The target is the zinc resistance-associated protein from Pseudomonadota.

Target sequence: MMGQYGGGMPWMGAGMGPGMAGSYTMMPWAPPGLTSEQVQKIGQLQTESAARNRGLMQQAWEVQARLNGLYTADKRDWNEIRTASRTLFDLQRQQMDAMIDMQQKIDGLLTDSQRQEISRAWRGYGWMGAN

Starting nanobody, numbered sequentially along its chain: DVQLVESGGGSVQAGGSLRLSCAASGRLSSLKYLAWFRQAPGKEREFVVAIIWSDGETSYADSVKGRFTISVDNAKDTVYLQMNSLKPEDTAVYYCAASSNAWPMINTKIYWGLGTQVTVSS

Computed backbone of the complex, before any changes:
């Protein structure tokens, strides 16, 4: 059970993206709202998103290691430092897009009634924790 | 501040095995990213393997997948790299790396060890 999350509906799983406090976690979802098929498909989407995120994470740390090498060199190459820094930001953007893509796909698996139920539950809890 | 000290490097013939250790001066459980990188002479430091401690997820470079295994012993605050089926192209200085962030941000600090030499002869 998690309190208020950042600016979204964090019921779908894995941690938050870079620069956000804490991590995204899936809110406990009571079984009456999801069918077995929906649970299976959500699990598959979460697995696919985790694999994509791992790839982006690996690339981001490789760029950070390169930045460390560029800053500690006897002569700093400022053009390469700028390029590597921009690459790091682009990877962070891609990670955020991957999270949003997963959230959108999971939302598309829900019925209108389920989405309304989530919205009502969020409003019942979120004003005090969120605000 | 975290200090990392690698050990276990050495010379071995192709096909052999080595186990590297990386001892941390602080609690490993407070770190979000643990990794091994390597650097061959005249080349840039390259990624080998990483683990995100809280999730236990691992990511291996394609060149070492199936041959290398990362593991963690929190009781000893030590990270290990088991290297099997070693090849001459695995020859490099191996560095332990850590961060308190799972994802690097602008100005994220990486803690590096001093490195340990691995030499694989044919």
């Amino acid at each position: 059970m998690m309190g208020q999350y950042g600016g979204g509906m964090p019921w779908m799983g894995a941690g938050m993206g870079p620069g956000m406090a804490g991590s995204y976690t899936m809110m406990p979802w009571a079984p009456p709202g999801l069918t077995s098929e929906q649970v299976q498909k959500i699990g598959q989407l979460q697995t696919e998103s985790a694999a994509r995120n791992r790839g982006l994470m690996q690339q981001a740390w490789e760029v950070q290691a390169r930045l460390n090498g560029l800053y500690t060199a006897d002569k700093r190459d400022w053009n390469e430092i700028r390029t590597a820094s921009r690459t790091l930001f682009d990877l962070q953007r891609q990670q955020m897009d991957a999270m949003i893509d997963m959230q959108q796909k999971i939302d598309g698996l829900l019925t209108d009634s389920q989405r309304q139920e989530i919205s009502r539950a969020w409003r019942g809890y979120g004003w005090m924790g969120a605000n | 501040d975290v200090q990392l000290v690698e050990s276990g490097g050495g010379s071995v013939q192709a096909g052999g095995s080595l186990r590297l250790s990386c001892a941390a001066s602080g609690r490993l459980s407070s770190l979000k990213y643990l990794a091994w990188f390597r650097q061959a002479p005249g080349k840039e430091r390259e990624f080998v393997v990483a683990i995100i401690w809280s999730d236990g997820e691992t990511s291996y470079a394609d060149s070492v997948k199936g041959r290398f295994t990362i593991s963690v012993d929190n009781a000893k605050d030590t990270v290990y790299l088991q290297m099997n089926s070693l090849k001459p192209e695995d020859t490099a200085v191996y560095y332990c790396a850590a961060s308190s962030n799972a994802w690097p941000m602008i100005n994220t600090k990486i803690y590096w060890g001093l490195g340990t030499q691995v030499t694989v002869s044919s």

All structures here are computed, and the effect of each substitution is inferred from those models rather than measured.

What happens when the nanobody takes Y33A in CDR1, with N101E and A102Y in CDR3?

Prediction: The variant ranks better and becomes the parent, the design on which further substitutions are made. Y102 trades a backbone hydrogen bond to the target's W61 for contact with its M16–P18 loop, and E101 reaches target G7. Removing the Y33 ring may make room for W61, which now meets binder A35 and F37. The nanobody repositions, gaining a hydrogen bond from R45 to target N68 but losing the salt bridge from E44 to target R66. No single substitution can be credited.

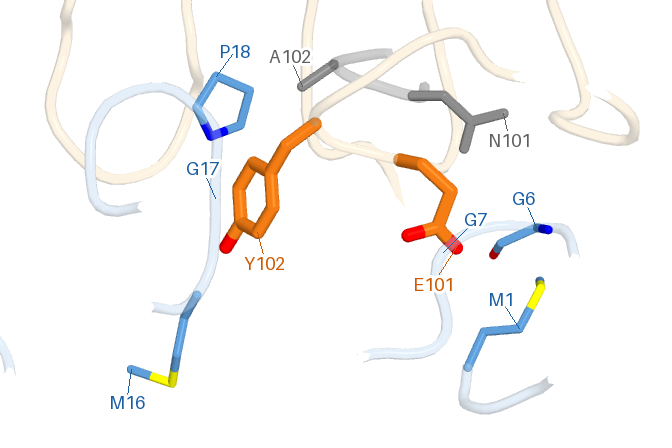
A102Y and N101E near target G7 and M16–P18, with old side chains gray, new ones orange and target residues blue. Dashes in these pictures mark polar contacts in a single prediction; only those that persist from model to model count as bonds in the text.

How do D55M and E57T in CDR2 fare alongside Y102F?

Prediction: Predicted binding is essentially unchanged, so the parent stays. T57 gives up the salt bridge to target R54, M55 only grazes the target, and F102 lets go of the target loop. Binder M105 gains contact with target A60 and L91 as the nanobody moves, perhaps compensating.

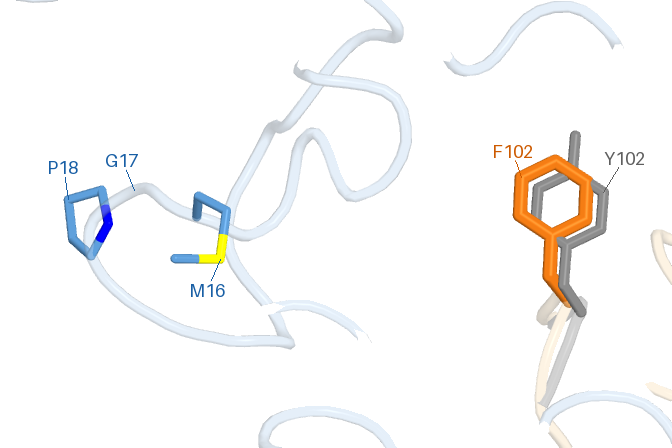
Y102F beside target M16, G17 and P18.

What about shortening the acid with E57D, together with N107G?

Prediction: The variant ranks level with the parent and is set aside. D57 keeps the charge and still pairs with target R54, while binder position 107 has no lasting contact either way.

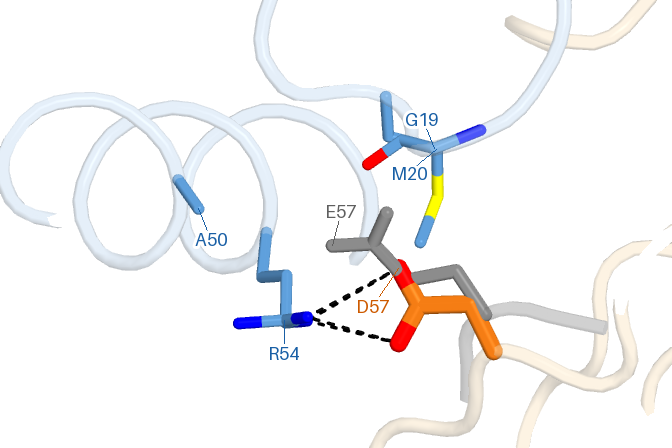
E57D near target R54.

Suppose CDR3 takes A97L and I106N?

Prediction: Affinity is expected to fall sharply, and the complex cannot be modelled reliably. In the parent, A97 lies against target W61 and I106 against target S85, L88 and F89. Leucine may crowd the tryptophan, or polar asparagine may suit that largely hydrophobic patch poorly.

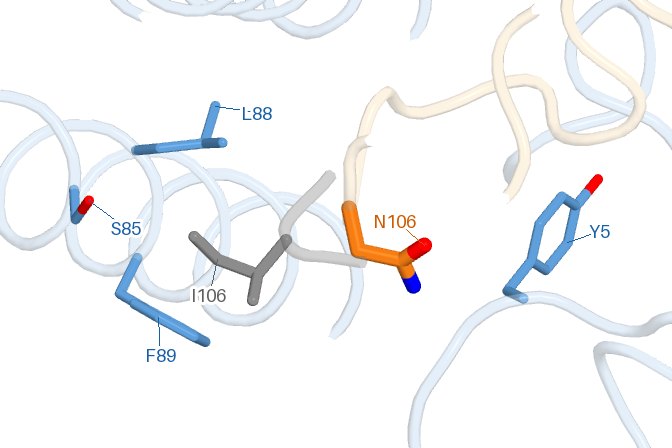
I106N with target S85, L88 and F89.

Where does the combination of L31F, E57D and I106V land?

Prediction: It comes out behind. F31 makes no lasting contact, D57 keeps its salt bridge, and V106 touches the same target residues as isoleucine did. Elsewhere, binder R45 loses target N68, and Y102 loses target M16 and G17. The local contacts do not reveal which substitution is responsible.

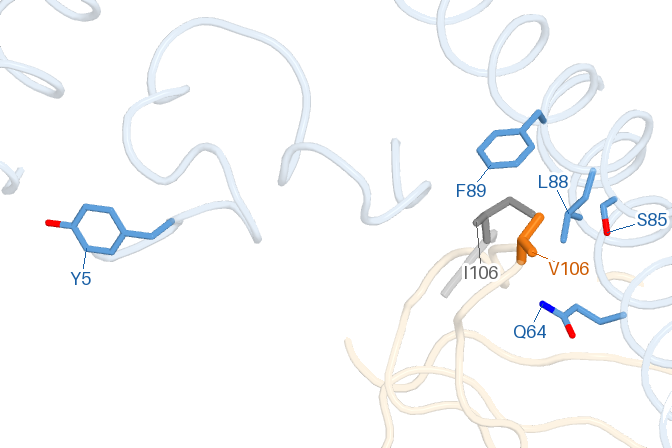
I106V beside target S85, L88 and F89.

What follows from L34Y, A98R and P104L?

Prediction: This variant ranks worse. Binder positions 34 and 98 only brush target W61, before and after. L104 keeps proline's contacts with target A60, W61 and Q64, but loses the backbone hydrogen bond to Q64, and Y102 slips partly off the target loop. Proline's rigidity may help shape CDR3, though it is not tested alone here.

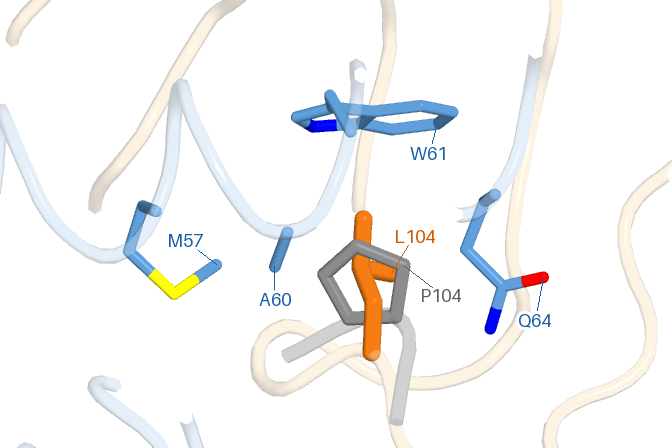
P104L among target A60, W61 and Q64.

How does M105F do when paired with I106V?

Prediction: Predicted binding is improved, and this becomes the parent. Methionine lay against target Q92, whereas F105 also reaches A60, L91 and Q95, retaining the backbone hydrogen bond to Q64. V106 leaves target S85 but keeps L88 and F89. The broad ring plausibly fills the space between these helical residues better, although the two substitutions are not separated.

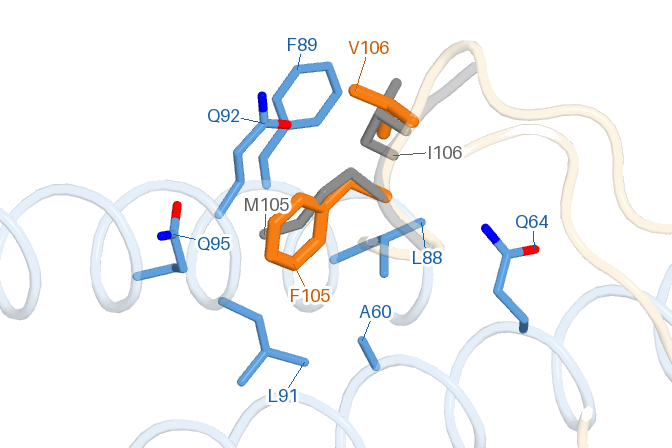
M105F and I106V with target A60, L88, F89, L91, Q92 and Q95.

And if V106I restores the isoleucine, along with S54A and S99I?

Prediction: The variant falls far behind, with no dependable placement on the target. Binder S54 had no regular contact, and isoleucine at 106 served in earlier parents. Suspicion therefore falls on S99I, which puts a branched side chain where a small serine adjoined target W61.

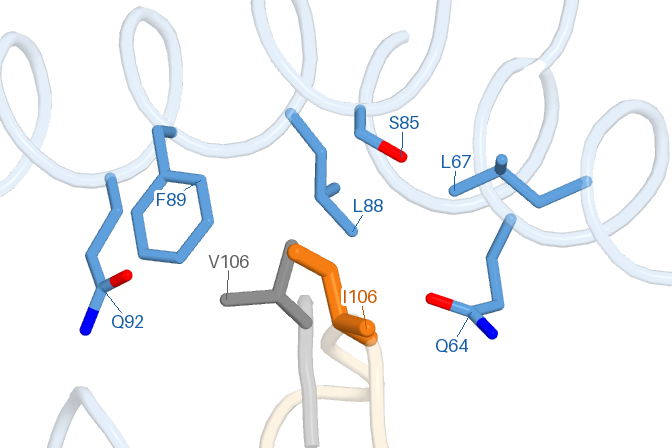
V106I near target S85, L88 and F89.

What does D55E do by itself?

Prediction: Expected affinity stays about the same, and the parent is kept. Aspartate made no consistent contact, while the longer glutamate reaches target P18 and hydrogen-bonds to the backbone of G19. Contacts with this glycine-rich, probably flexible loop may be worth little.

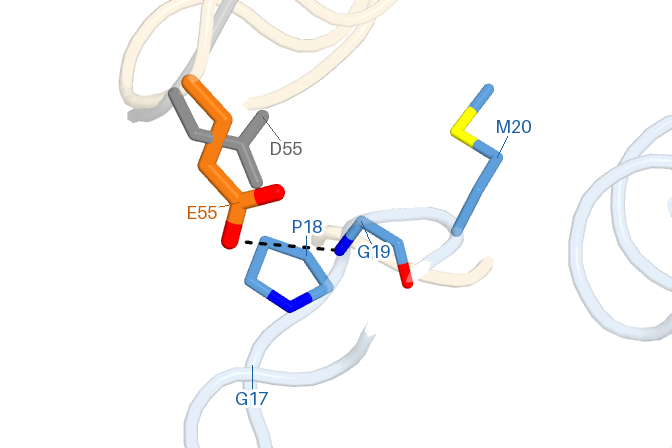
D55E beside target P18 and G19.

What is the effect of F105P alone?

Prediction: It is expected to reduce affinity. The backbone hydrogen bond to target Q64 survives, but the contacts with A60, L91, Q92 and Q95 disappear. The nanobody also moves, separating R45 from target N68. This suggests that the side chain at 105 matters, though proline also constrains the backbone.

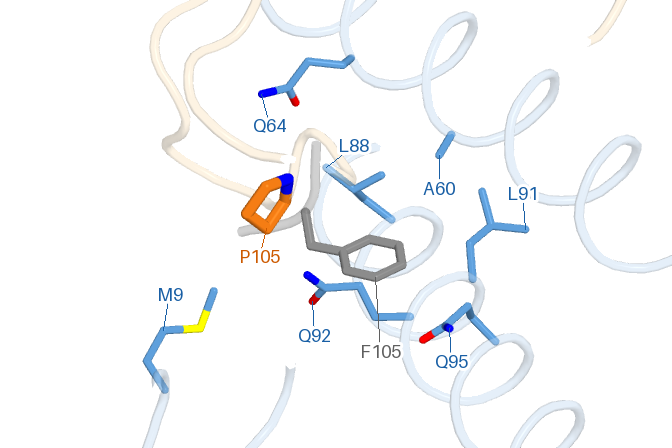
F105P with target A60, Q64, L91, Q92 and Q95.

How about F105V, accompanied by A98L?

Prediction: The pair ranks worse. L98, like alanine, hardly meets target W61. V105 touches target L88 and Q92 but loses A60, L91, Q95 and the hydrogen bond to Q64. Valine seems too short to replace the ring, although A98L may contribute.

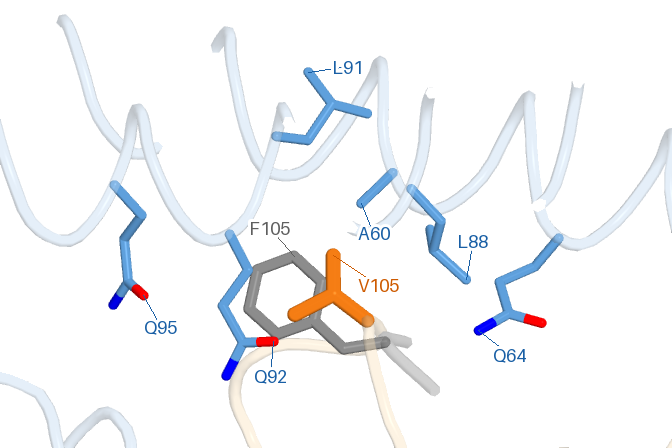
F105V with target A60, L88, L91 and Q92.

What comes of F105Y, with A33S and S54M?

Prediction: The ranking is much the same, so the parent remains. Y105 reproduces phenylalanine's contacts, including the backbone hydrogen bond, while S33 and M54 only skim target W61 and P18, respectively. Either aromatic ring appears to fit here.

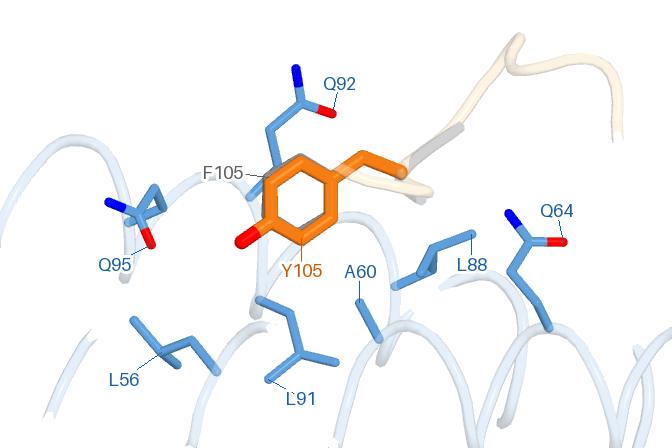
F105Y among target A60, Q64, L91, Q92 and Q95.

How does the design respond to I110T in CDR3?

Prediction: Predicted binding is greatly reduced. Isoleucine rests against target W61 and Q64, and the smaller, more polar threonine scarcely reaches either. Since this is the only substitution, hydrophobic bulk at binder position 110 appears important.

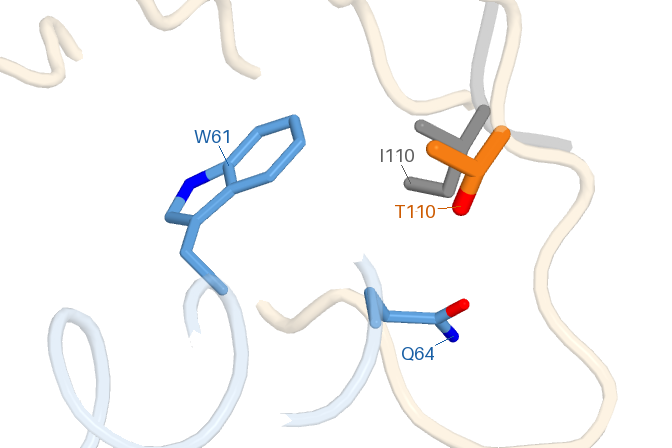
I110T beside target W61 and Q64.

What if S99Y puts an aromatic ring next to the target's W61?

Prediction: The variant ranks far worse, and no credible arrangement of the complex emerges. Aromatic rings can stack, but serine already touches W61, probably leaving no room for tyrosine. The earlier variant containing S99I fits that reading.

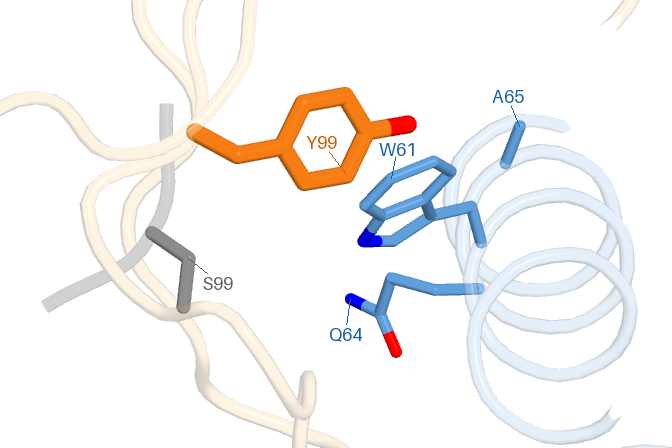
S99Y near target W61, Q64 and A65.

Where do A97V and F105I leave the design?

Prediction: They leave it far behind, without a trustworthy model of the complex. F105I removes the ring that reached target A60, L91, Q92 and Q95, and A97V adds bulk against target W61. Both variants that enlarge binder position 97 fare very poorly, suggesting a tight fit, but each carries a second substitution.

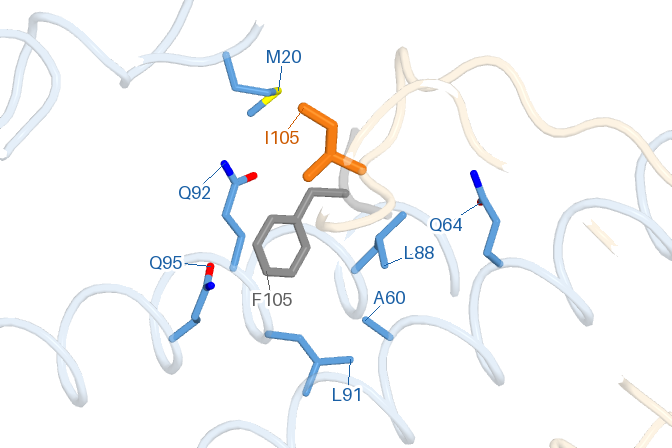
F105I with target A60, L91, Q92 and Q95.

What does A50Y do in CDR2?

Prediction: It comes out ahead and becomes the parent. Alanine scarcely reached target W61, whereas tyrosine lies against R54, M57 and W61, apparently filling an open space along the helix. Binder Y102 also gains target M57. The predicted improvement comes even though binder I52 loses that methionine and binder E57 loses its salt bridge to target R54.

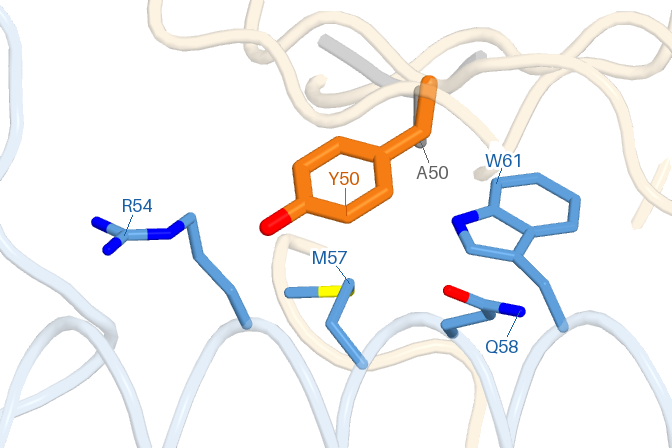
A50Y with target R54, M57, Q58 and W61.

What happens with P104R alone?

Prediction: A large loss of affinity is expected, so the parent stands. Proline nestles against target M57, A60 and W61, with a backbone hydrogen bond to Q64. Arginine loses all of these and merely brushes target Q92. A long, charged side chain seems ill suited to this mostly nonpolar spot and, like leucine earlier, may alter the shape of CDR3.

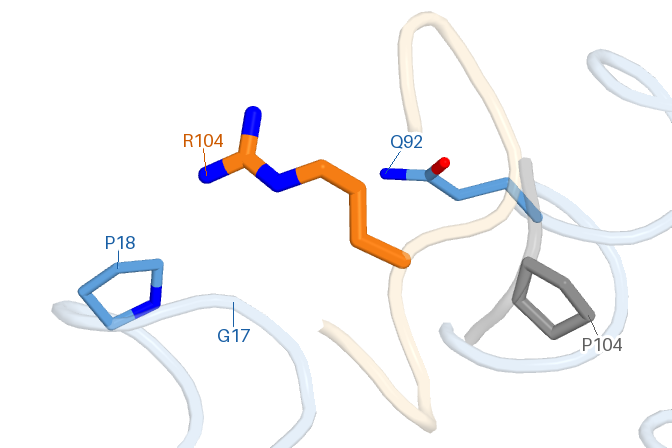
P104R, with the old binder laid onto the new pose, near target G17, P18 and Q92.

The best design overall carries Y33A, A50Y, N101E, A102Y, M105F and I106V. It ranks far better than the starting nanobody, with moderate confidence in its predicted interface.

Final sequence: DVQLVESGGGSVQAGGSLRLSCAASGRLSSLKALAWFRQAPGKEREFVVYIIWSDGETSYADSVKGRFTISVDNAKDTVYLQMNSLKPEDTAVYYCAASSEYWPFVNTKIYWGLGTQVTVSS

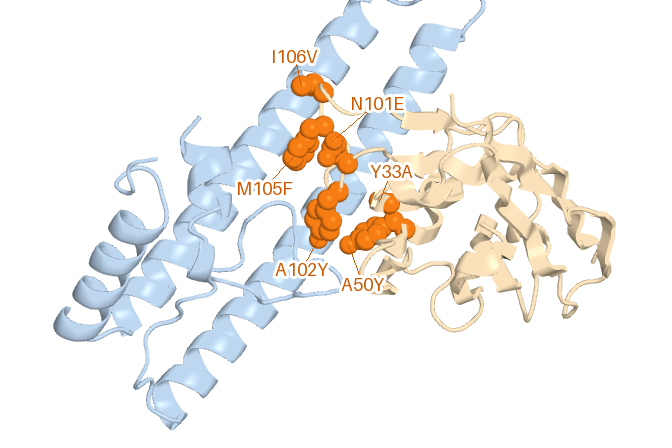
The whole final complex, with the target pale blue, the binder pale orange and side chains that differ from the start as orange spheres.

So what does this target want from a binder? The predictions favor close, largely hydrophobic contact around its W61. That means an aromatic residue at binder position 50, hydrophobic bulk at 110, and small side chains at 99 and probably 97. Binder A35, F37 and F47 complete the tryptophan's surroundings.

Along CDR3, the predictions favor proline at 104 and phenylalanine or tyrosine at 105, both positions making backbone hydrogen bonds to target Q64. Valine or isoleucine at 106 covers target L88 and F89. Binder W103, never varied, lies against target N53, L56, M57 and Q95, while framework R45 and W112 meet target N68.

The salt bridge to target R54 appears dispensable, and extra contact with the glycine-rich loop brings no clear predicted gain by itself. The changes to avoid are those that crowd target W61, replace the proline at binder position 104, remove the ring at 105, or make 110 smaller and more polar.